# Swapping side chains on a minibinder for a Vallitalea MpsC domain

The surface this binder covers is mostly helical, a stretch of leucines and isoleucines bordered by glutamines, threonines and charged side chains. It belongs to a Vallitalea protein, the Na+-translocating membrane potential-generating system MpsC domain-containing protein, and the sequence here may be just one domain of it. Every structure and outcome below was computed, and none was measured in an experiment.

Target sequence: MTKGQLEALISNKMVAFQREQLGRGAEGAKTYISNDMIVIRMKKSLTPAEKQLAMTKQGQGLIKEIRIQLESIIRPKLEELMESLTGAKVISIHNDISTKTGERIDMFIFNCNLEEQLKLD

Starting minibinder, 82 residues: MKKEVEEVVKEIKEKMKDFDKPQENLLNAVREIATYLESKFGKKVVDLLEEMADEALETKNIKLYVAIFDLLVEILKFLENN

Each trial made one or two swaps in the binder and was compared with the current lead, the best design up to that point. At first, that was the starting sequence.

## Trial 1: L48Q/A67L

The binder's L48, in helix 3, rested against target L62, while A67, in helix 4, met target Q52 and L53. Together, the swaps were predicted to make binding far worse.

Q48 still reached L62, and L67 added target A49. A polar amide may be a poor partner for leucine, or position 67 may have little room, but the pair did not separate these explanations.

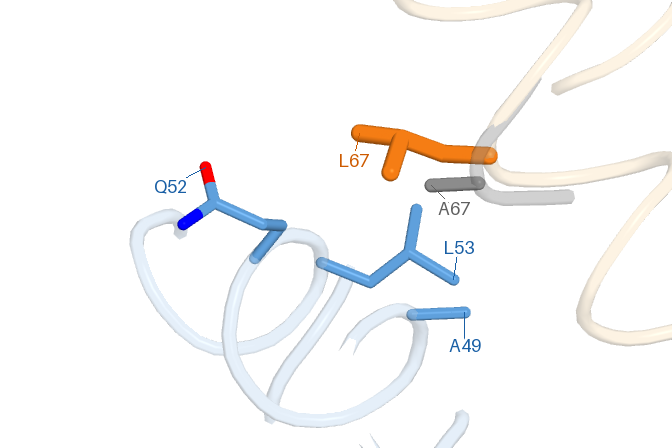
A67L beside target A49, Q52 and L53, with the old side chain in gray, the new one in orange and the target's residues in blue. Only one of the repeated predictions is pictured each time, with dashes for its possible hydrogen bonds; the description keeps to bonds found in a majority of the models.

## Trial 2: L49M

Binder L49, also in helix 3, leaned on target L62. With methionine there, predicted binding stayed about level. M49 kept the contact, suggesting that one nonpolar side chain could stand in for the other.

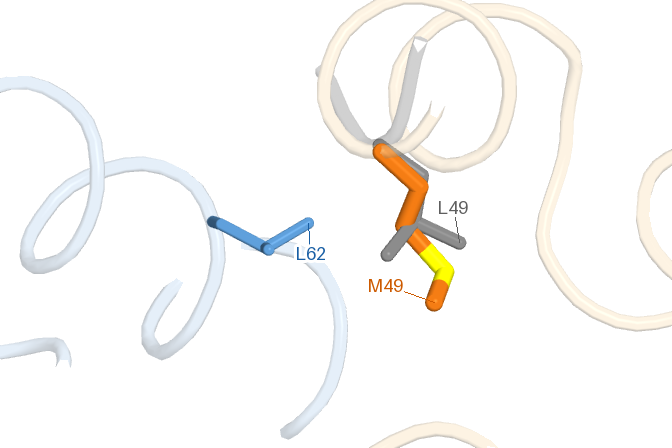
L49M beside target L62.

## Trial 3: A67K/N82I

Binder A67 sat against target Q52 and L53. The terminal N82 hydrogen-bonded to target Q21 and K77 and touched I73. This variant's predicted affinity was far lower than the current lead's.

The binder could not be placed with confidence, so there were no new contacts to interpret. Lysine adds bulk and charge, and isoleucine cannot make side-chain hydrogen bonds. Either could have mattered.

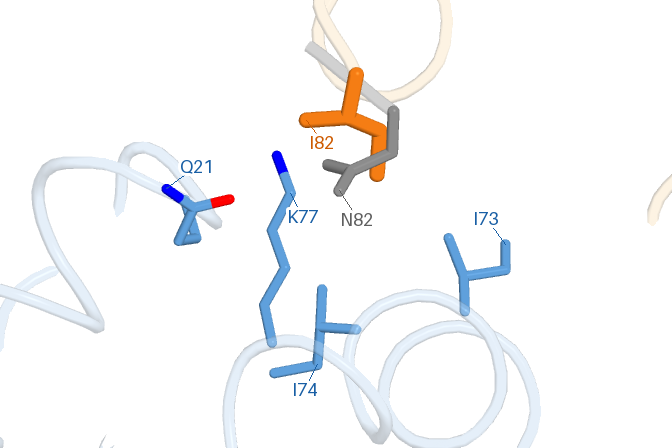
N82I with target Q21, I73, I74 and K77.

## Trial 4: V46I/D70E

Binder V46, in helix 3, had no consistent target contact, and D70, in helix 4, only grazed target A49. The swaps made little difference to predicted binding. Both replacements stayed just as peripheral, which probably explains the indifference.

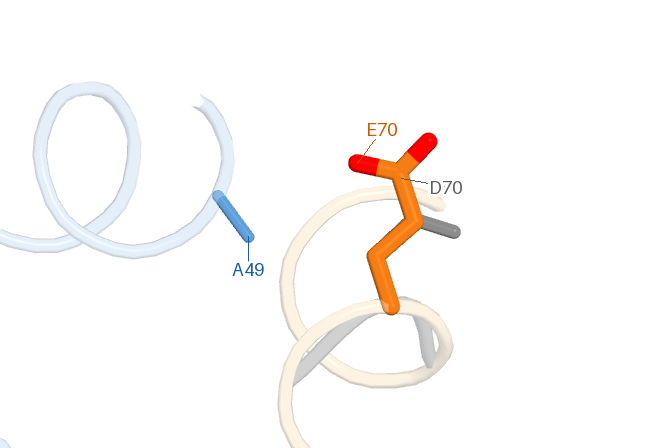
D70E near target A49.

## Trial 5: E51R/D70W

Binder E51, in helix 3, brushed target Q58, and D70 brushed A49. Given these swaps, computed binding held roughly steady. R51 and W70 made the same glancing contacts, so even a charge reversal and a large aromatic ring seemed tolerable on the fringe.

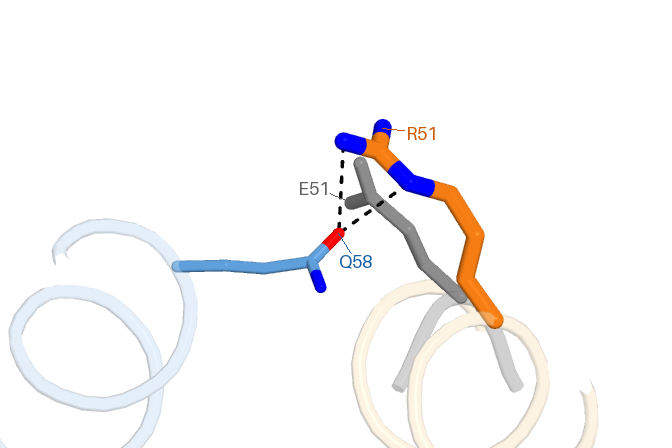
E51R near target Q58.

## Trial 6: E55A/E74H

Binder E55, in helix 3, skimmed target Q58, while E74, in helix 4, lay against target T47 and hydrogen-bonded to it. Predicted affinity came out far below the current lead's.

No reliable binding arrangement emerged. The closer involvement of E74 made it the likelier cause, though E55A was never tried alone.

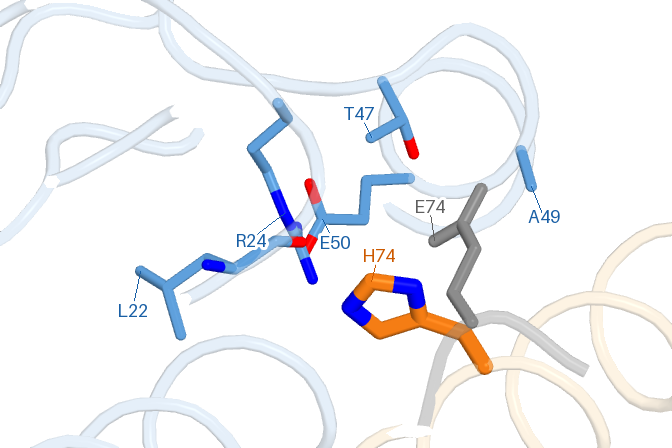
E74H with target L22, R24, T47, A49 and E50.

## Trial 7: K40R/L48F

Binder K40, in helix 2, lightly touched target I73, and L48 rested on L62. The new pair was predicted to bind about as well as the current lead.

R40 grazed target Q69 and I73, F48 covered G61 as well as L62, and binder M52 picked up target L53. There was apparently room for a ring at position 48, although the added contacts brought no net gain.

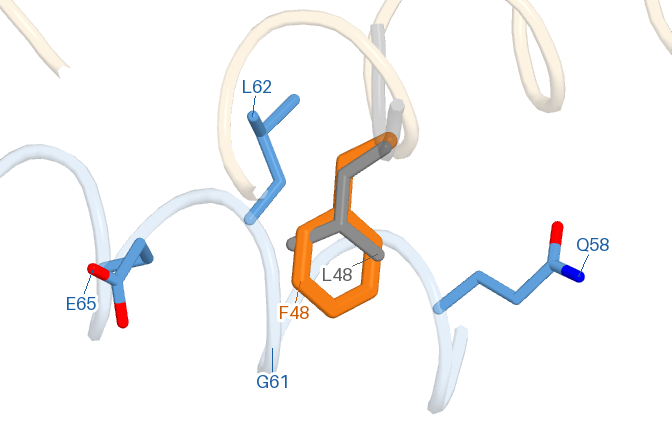
L48F with target Q58, G61, L62 and E65.

## Trial 8: K44Y/N82T

Binder K44, in helix 3, formed a salt bridge with target E65, and N82 hydrogen-bonded to target Q21 and K77. With both replaced, predicted binding dropped.

Y44 still lay against E65 and T82 against I73, but the salt bridge and hydrogen bonds were gone. Tyrosine lacks the positive charge and threonine has less reach than asparagine, so either loss could account for the decline.

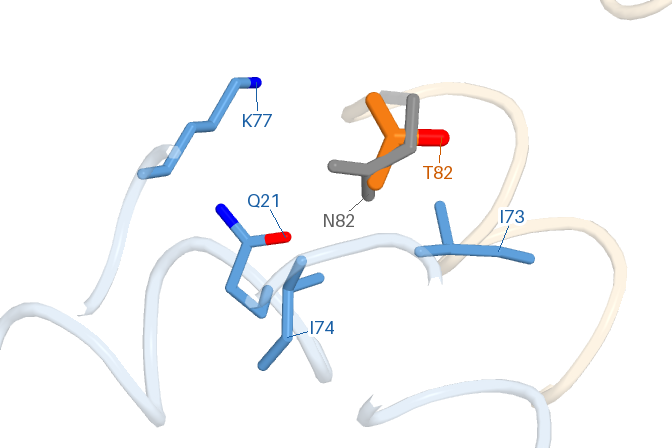
N82T with target Q21, I73, I74 and K77.

## Trial 9: L48M

Binder L48 had target L62 as its partner. The methionine variant's predicted affinity was higher, and it became the current lead.

M48 kept L62 and extended to target G61. Glycine has no side chain, leaving space that a long, flexible, nonpolar neighbor can fill. Phenylalanine had also reached G61 without a gain, albeit alongside K40R, so methionine's ability to adjust its shape may have mattered more than reach alone.

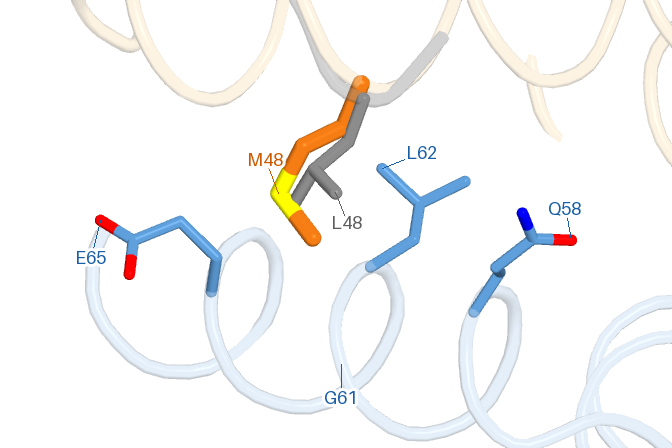
L48M with target Q58, G61, L62 and E65.

## Trial 10: N25E

Binder N25, in helix 2, made no lasting contact with the target. Glutamate left predicted binding essentially unchanged. E25 stayed clear of the interface too, and binder F41 lost its contact with target I66 at no apparent cost.

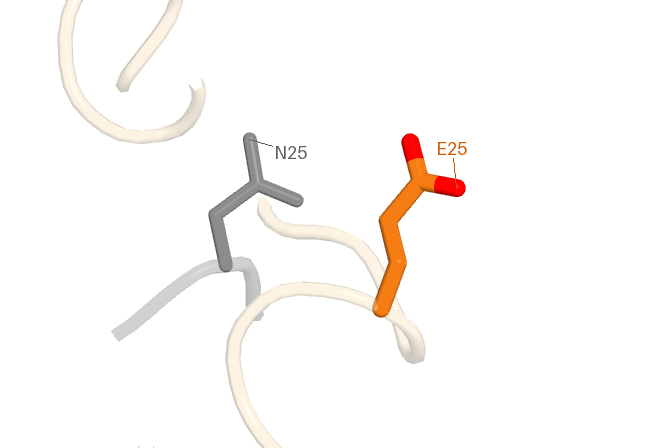
N25E, with the old binder laid onto the new pose and no target residue close enough to draw.

## Trial 11: M52R/E74L

Binder M52, in helix 3, spanned target Q58, G59 and L62. E74 hydrogen-bonded to target T47 but also sat near the like-charged E50. Given the two swaps, modelled binding fell sharply.

R52 retained only Q58, L74 touched T47 without the hydrogen bond, and binder F41 lost target I66. Any relief from charge repulsion was seemingly outweighed by the missing bond, the arginine near a nonpolar patch, or both.

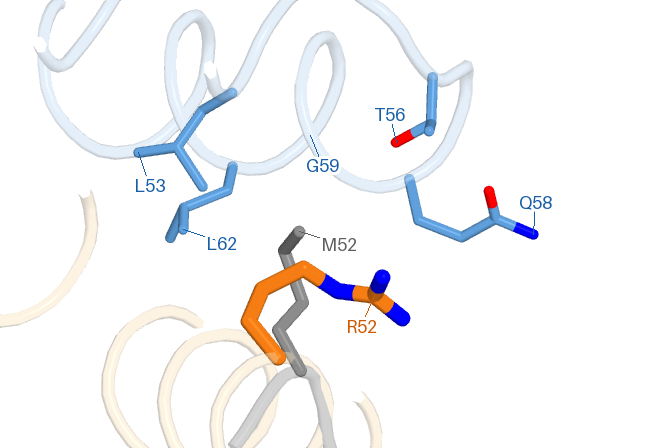
M52R with target L53, T56, Q58, G59 and L62.

## Trial 12: L71D

Binder L71, in helix 4, nestled among target L53, L62 and I66. With aspartate, predicted affinity was far lower than the current lead's.

D71 made only faint contact with target R24, A49 and E50. Binder E74 lost its hold on T47, and N81 lost its backbone hydrogen bond to K77. Burying a charge among nonpolar side chains is costly, and the disturbance appeared to spread along the helix.

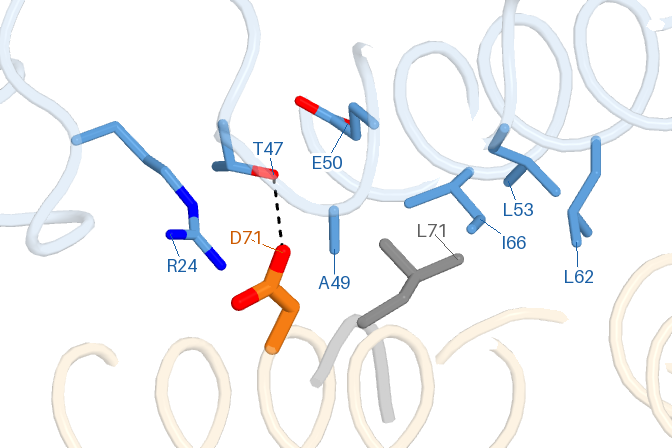
L71D with target R24, T47, A49, E50, L53, L62 and I66.

## Trial 13: K40M/M48Q

Binder K40 grazed target I73, while M48 covered G61 and L62. These swaps were predicted to weaken binding.

M40 brushed target Q69, and Q48 merely skimmed Q58, L62 and E65. Binder M52 gained target L53, but L71 lost L62. Both variants carrying Q48 had now fared poorly, hinting that this position prefers a nonpolar side chain, though neither tested glutamine alone.

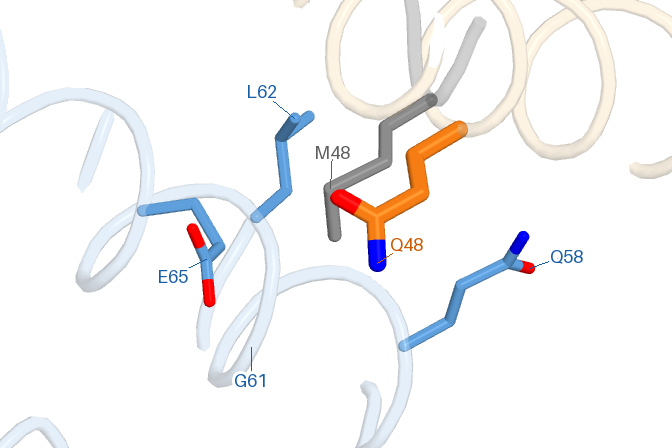
M48Q with target Q58, G61, L62 and E65.

## Trial 14: L49I/I75L

Binder L49 lay against target L62, and I75, in helix 4, against I66. With the two exchanged, predicted binding rose greatly. This variant, which also carried M48, became the current lead.

I49 and L75 kept the same partners, while binder F41 lost target I66, M52 lost L62 and A67 lost L53. The contacts did not explain the gain. Leucine and isoleucine branch at different points, so a better fit was plausible, but neither swap could be credited individually.

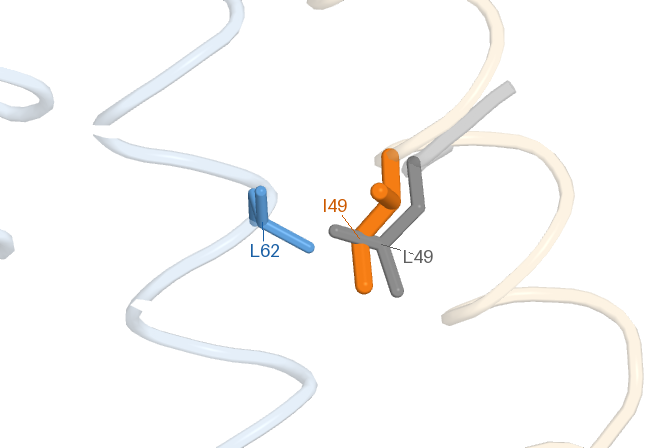
L49I beside target L62.

## Trial 15: G42S

G42, in the binder's loop between helices 2 and 3, had no regular target partner. The serine variant's predicted affinity was lower than the current lead's.

S42 hydrogen-bonded to target Q69 through both backbone and side chain. Binder M52 gained target L53 and L62, and A67 regained L53, while N82 lost I73. The added contacts made the decline hard to explain. Perhaps the turn needed a backbone shape that glycine adopts more easily.

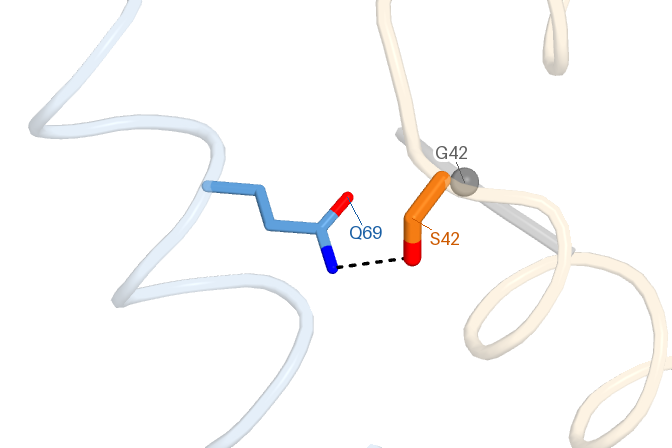
G42S beside target Q69.

## Trial 16: L71T

In the current lead, binder L71 pressed against target L53 and I66. Threonine was predicted to make the binder bind less well.

T71 only grazed target A49, L53 and I66, although binder M52 and A67 recovered L62 and L53, respectively. As with aspartate, a shorter, more polar side chain probably left this nonpolar patch poorly filled.

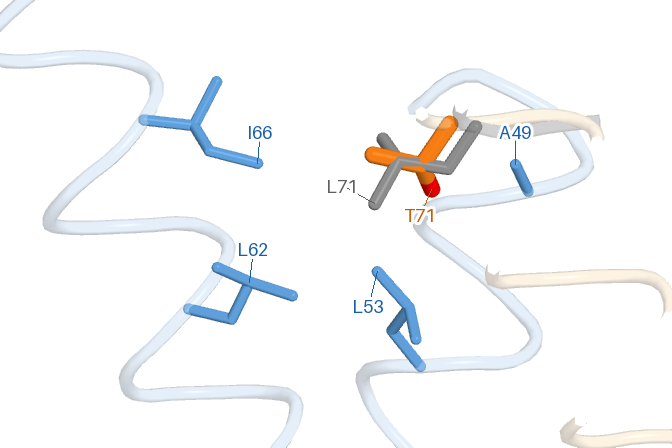
L71T with target A49, L53, L62 and I66.

## Trial 17: M52A

Binder M52 lay across target Q58 and G59. After trimming to alanine, computed binding stayed about level.

A52 gave up those contacts and just brushed L62. Methionine apparently contributed little here, so the decline in trial 11 more likely came from introducing arginine or replacing E74 than from losing M52.

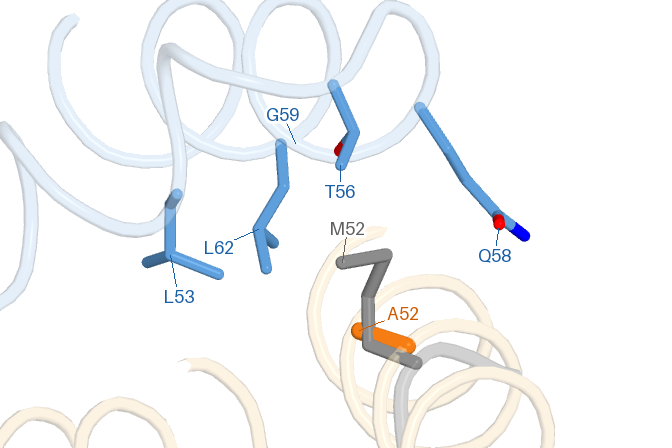
M52A with target L53, T56, Q58, G59 and L62.

## Trial 18: M52L/F78I

Binder M52 touched target Q58 and G59, while F78, in helix 4, spread over target Q21, L70, I73 and I74. Predicted affinity was lower than the current lead's.

L52 kept Q58, and I78 reached only L22 and L70. Binder N82 lost its hydrogen bond to Q21, though E74 gained a salt bridge to target R24 and A67 regained L53. Since position 52 had tolerated alanine, losing the broad aromatic ring was the likelier, though unproven, cause.

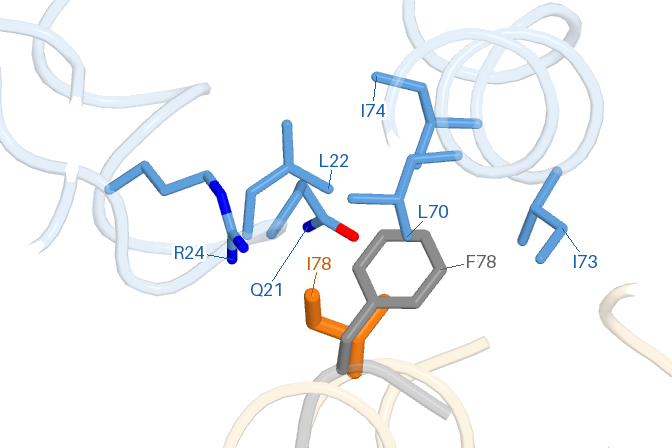
F78I with target Q21, L22, R24, L70, I73 and I74.

## Trial 19: V45L

Binder V45, in helix 3, sat against target E65 and I66. With leucine, predicted binding dropped.

L45 kept both partners and binder A67 gained target A49, but L75 lost I66. The longer side chain may have crowded a spot that valine already filled.

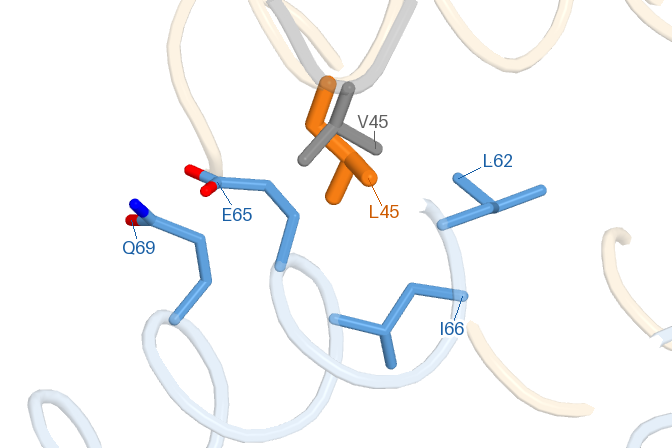
V45L with target L62, E65, I66 and Q69.

## The final design

The best design overall came from trial 14 and carried L48M/L49I/I75L. It was predicted to bind far better than the starting sequence, with a confidently modelled interface.

Final sequence: MKKEVEEVVKEIKEKMKDFDKPQENLLNAVREIATYLESKFGKKVVDMIEEMADEALETKNIKLYVAIFDLLVELLKFLENN

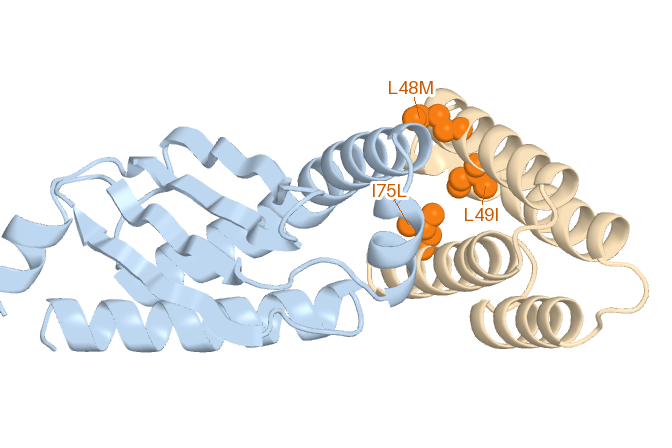
The final complex, with the target in pale blue, the binder in pale orange and the side chains that differ from the start as orange spheres.

## What this target wants from a binder

The predictions favored closely fitted nonpolar side chains along the target's L53, L62 and I66. On the binder, that meant a compact valine at 45, a flexible methionine at 48, leucine at 71, and I49 together with L75. Farther along, the aromatic F78 and the untested F41 covered target L70 and I73.

Around this core, the predictions favored keeping K44 for target E65, E74 for T47, N82 for Q21 and K77, and a small residue at 67, although all of that evidence came from paired swaps. Binder positions 25, 46, 51 and 70 accepted the replacements tried, and 52 accepted alanine.

The clearest changes to avoid, by these predictions, were a short polar or charged residue at 71, leucine at 45 and serine in place of the loop's G42, with glutamine at 48 and isoleucine at 78 also suspect.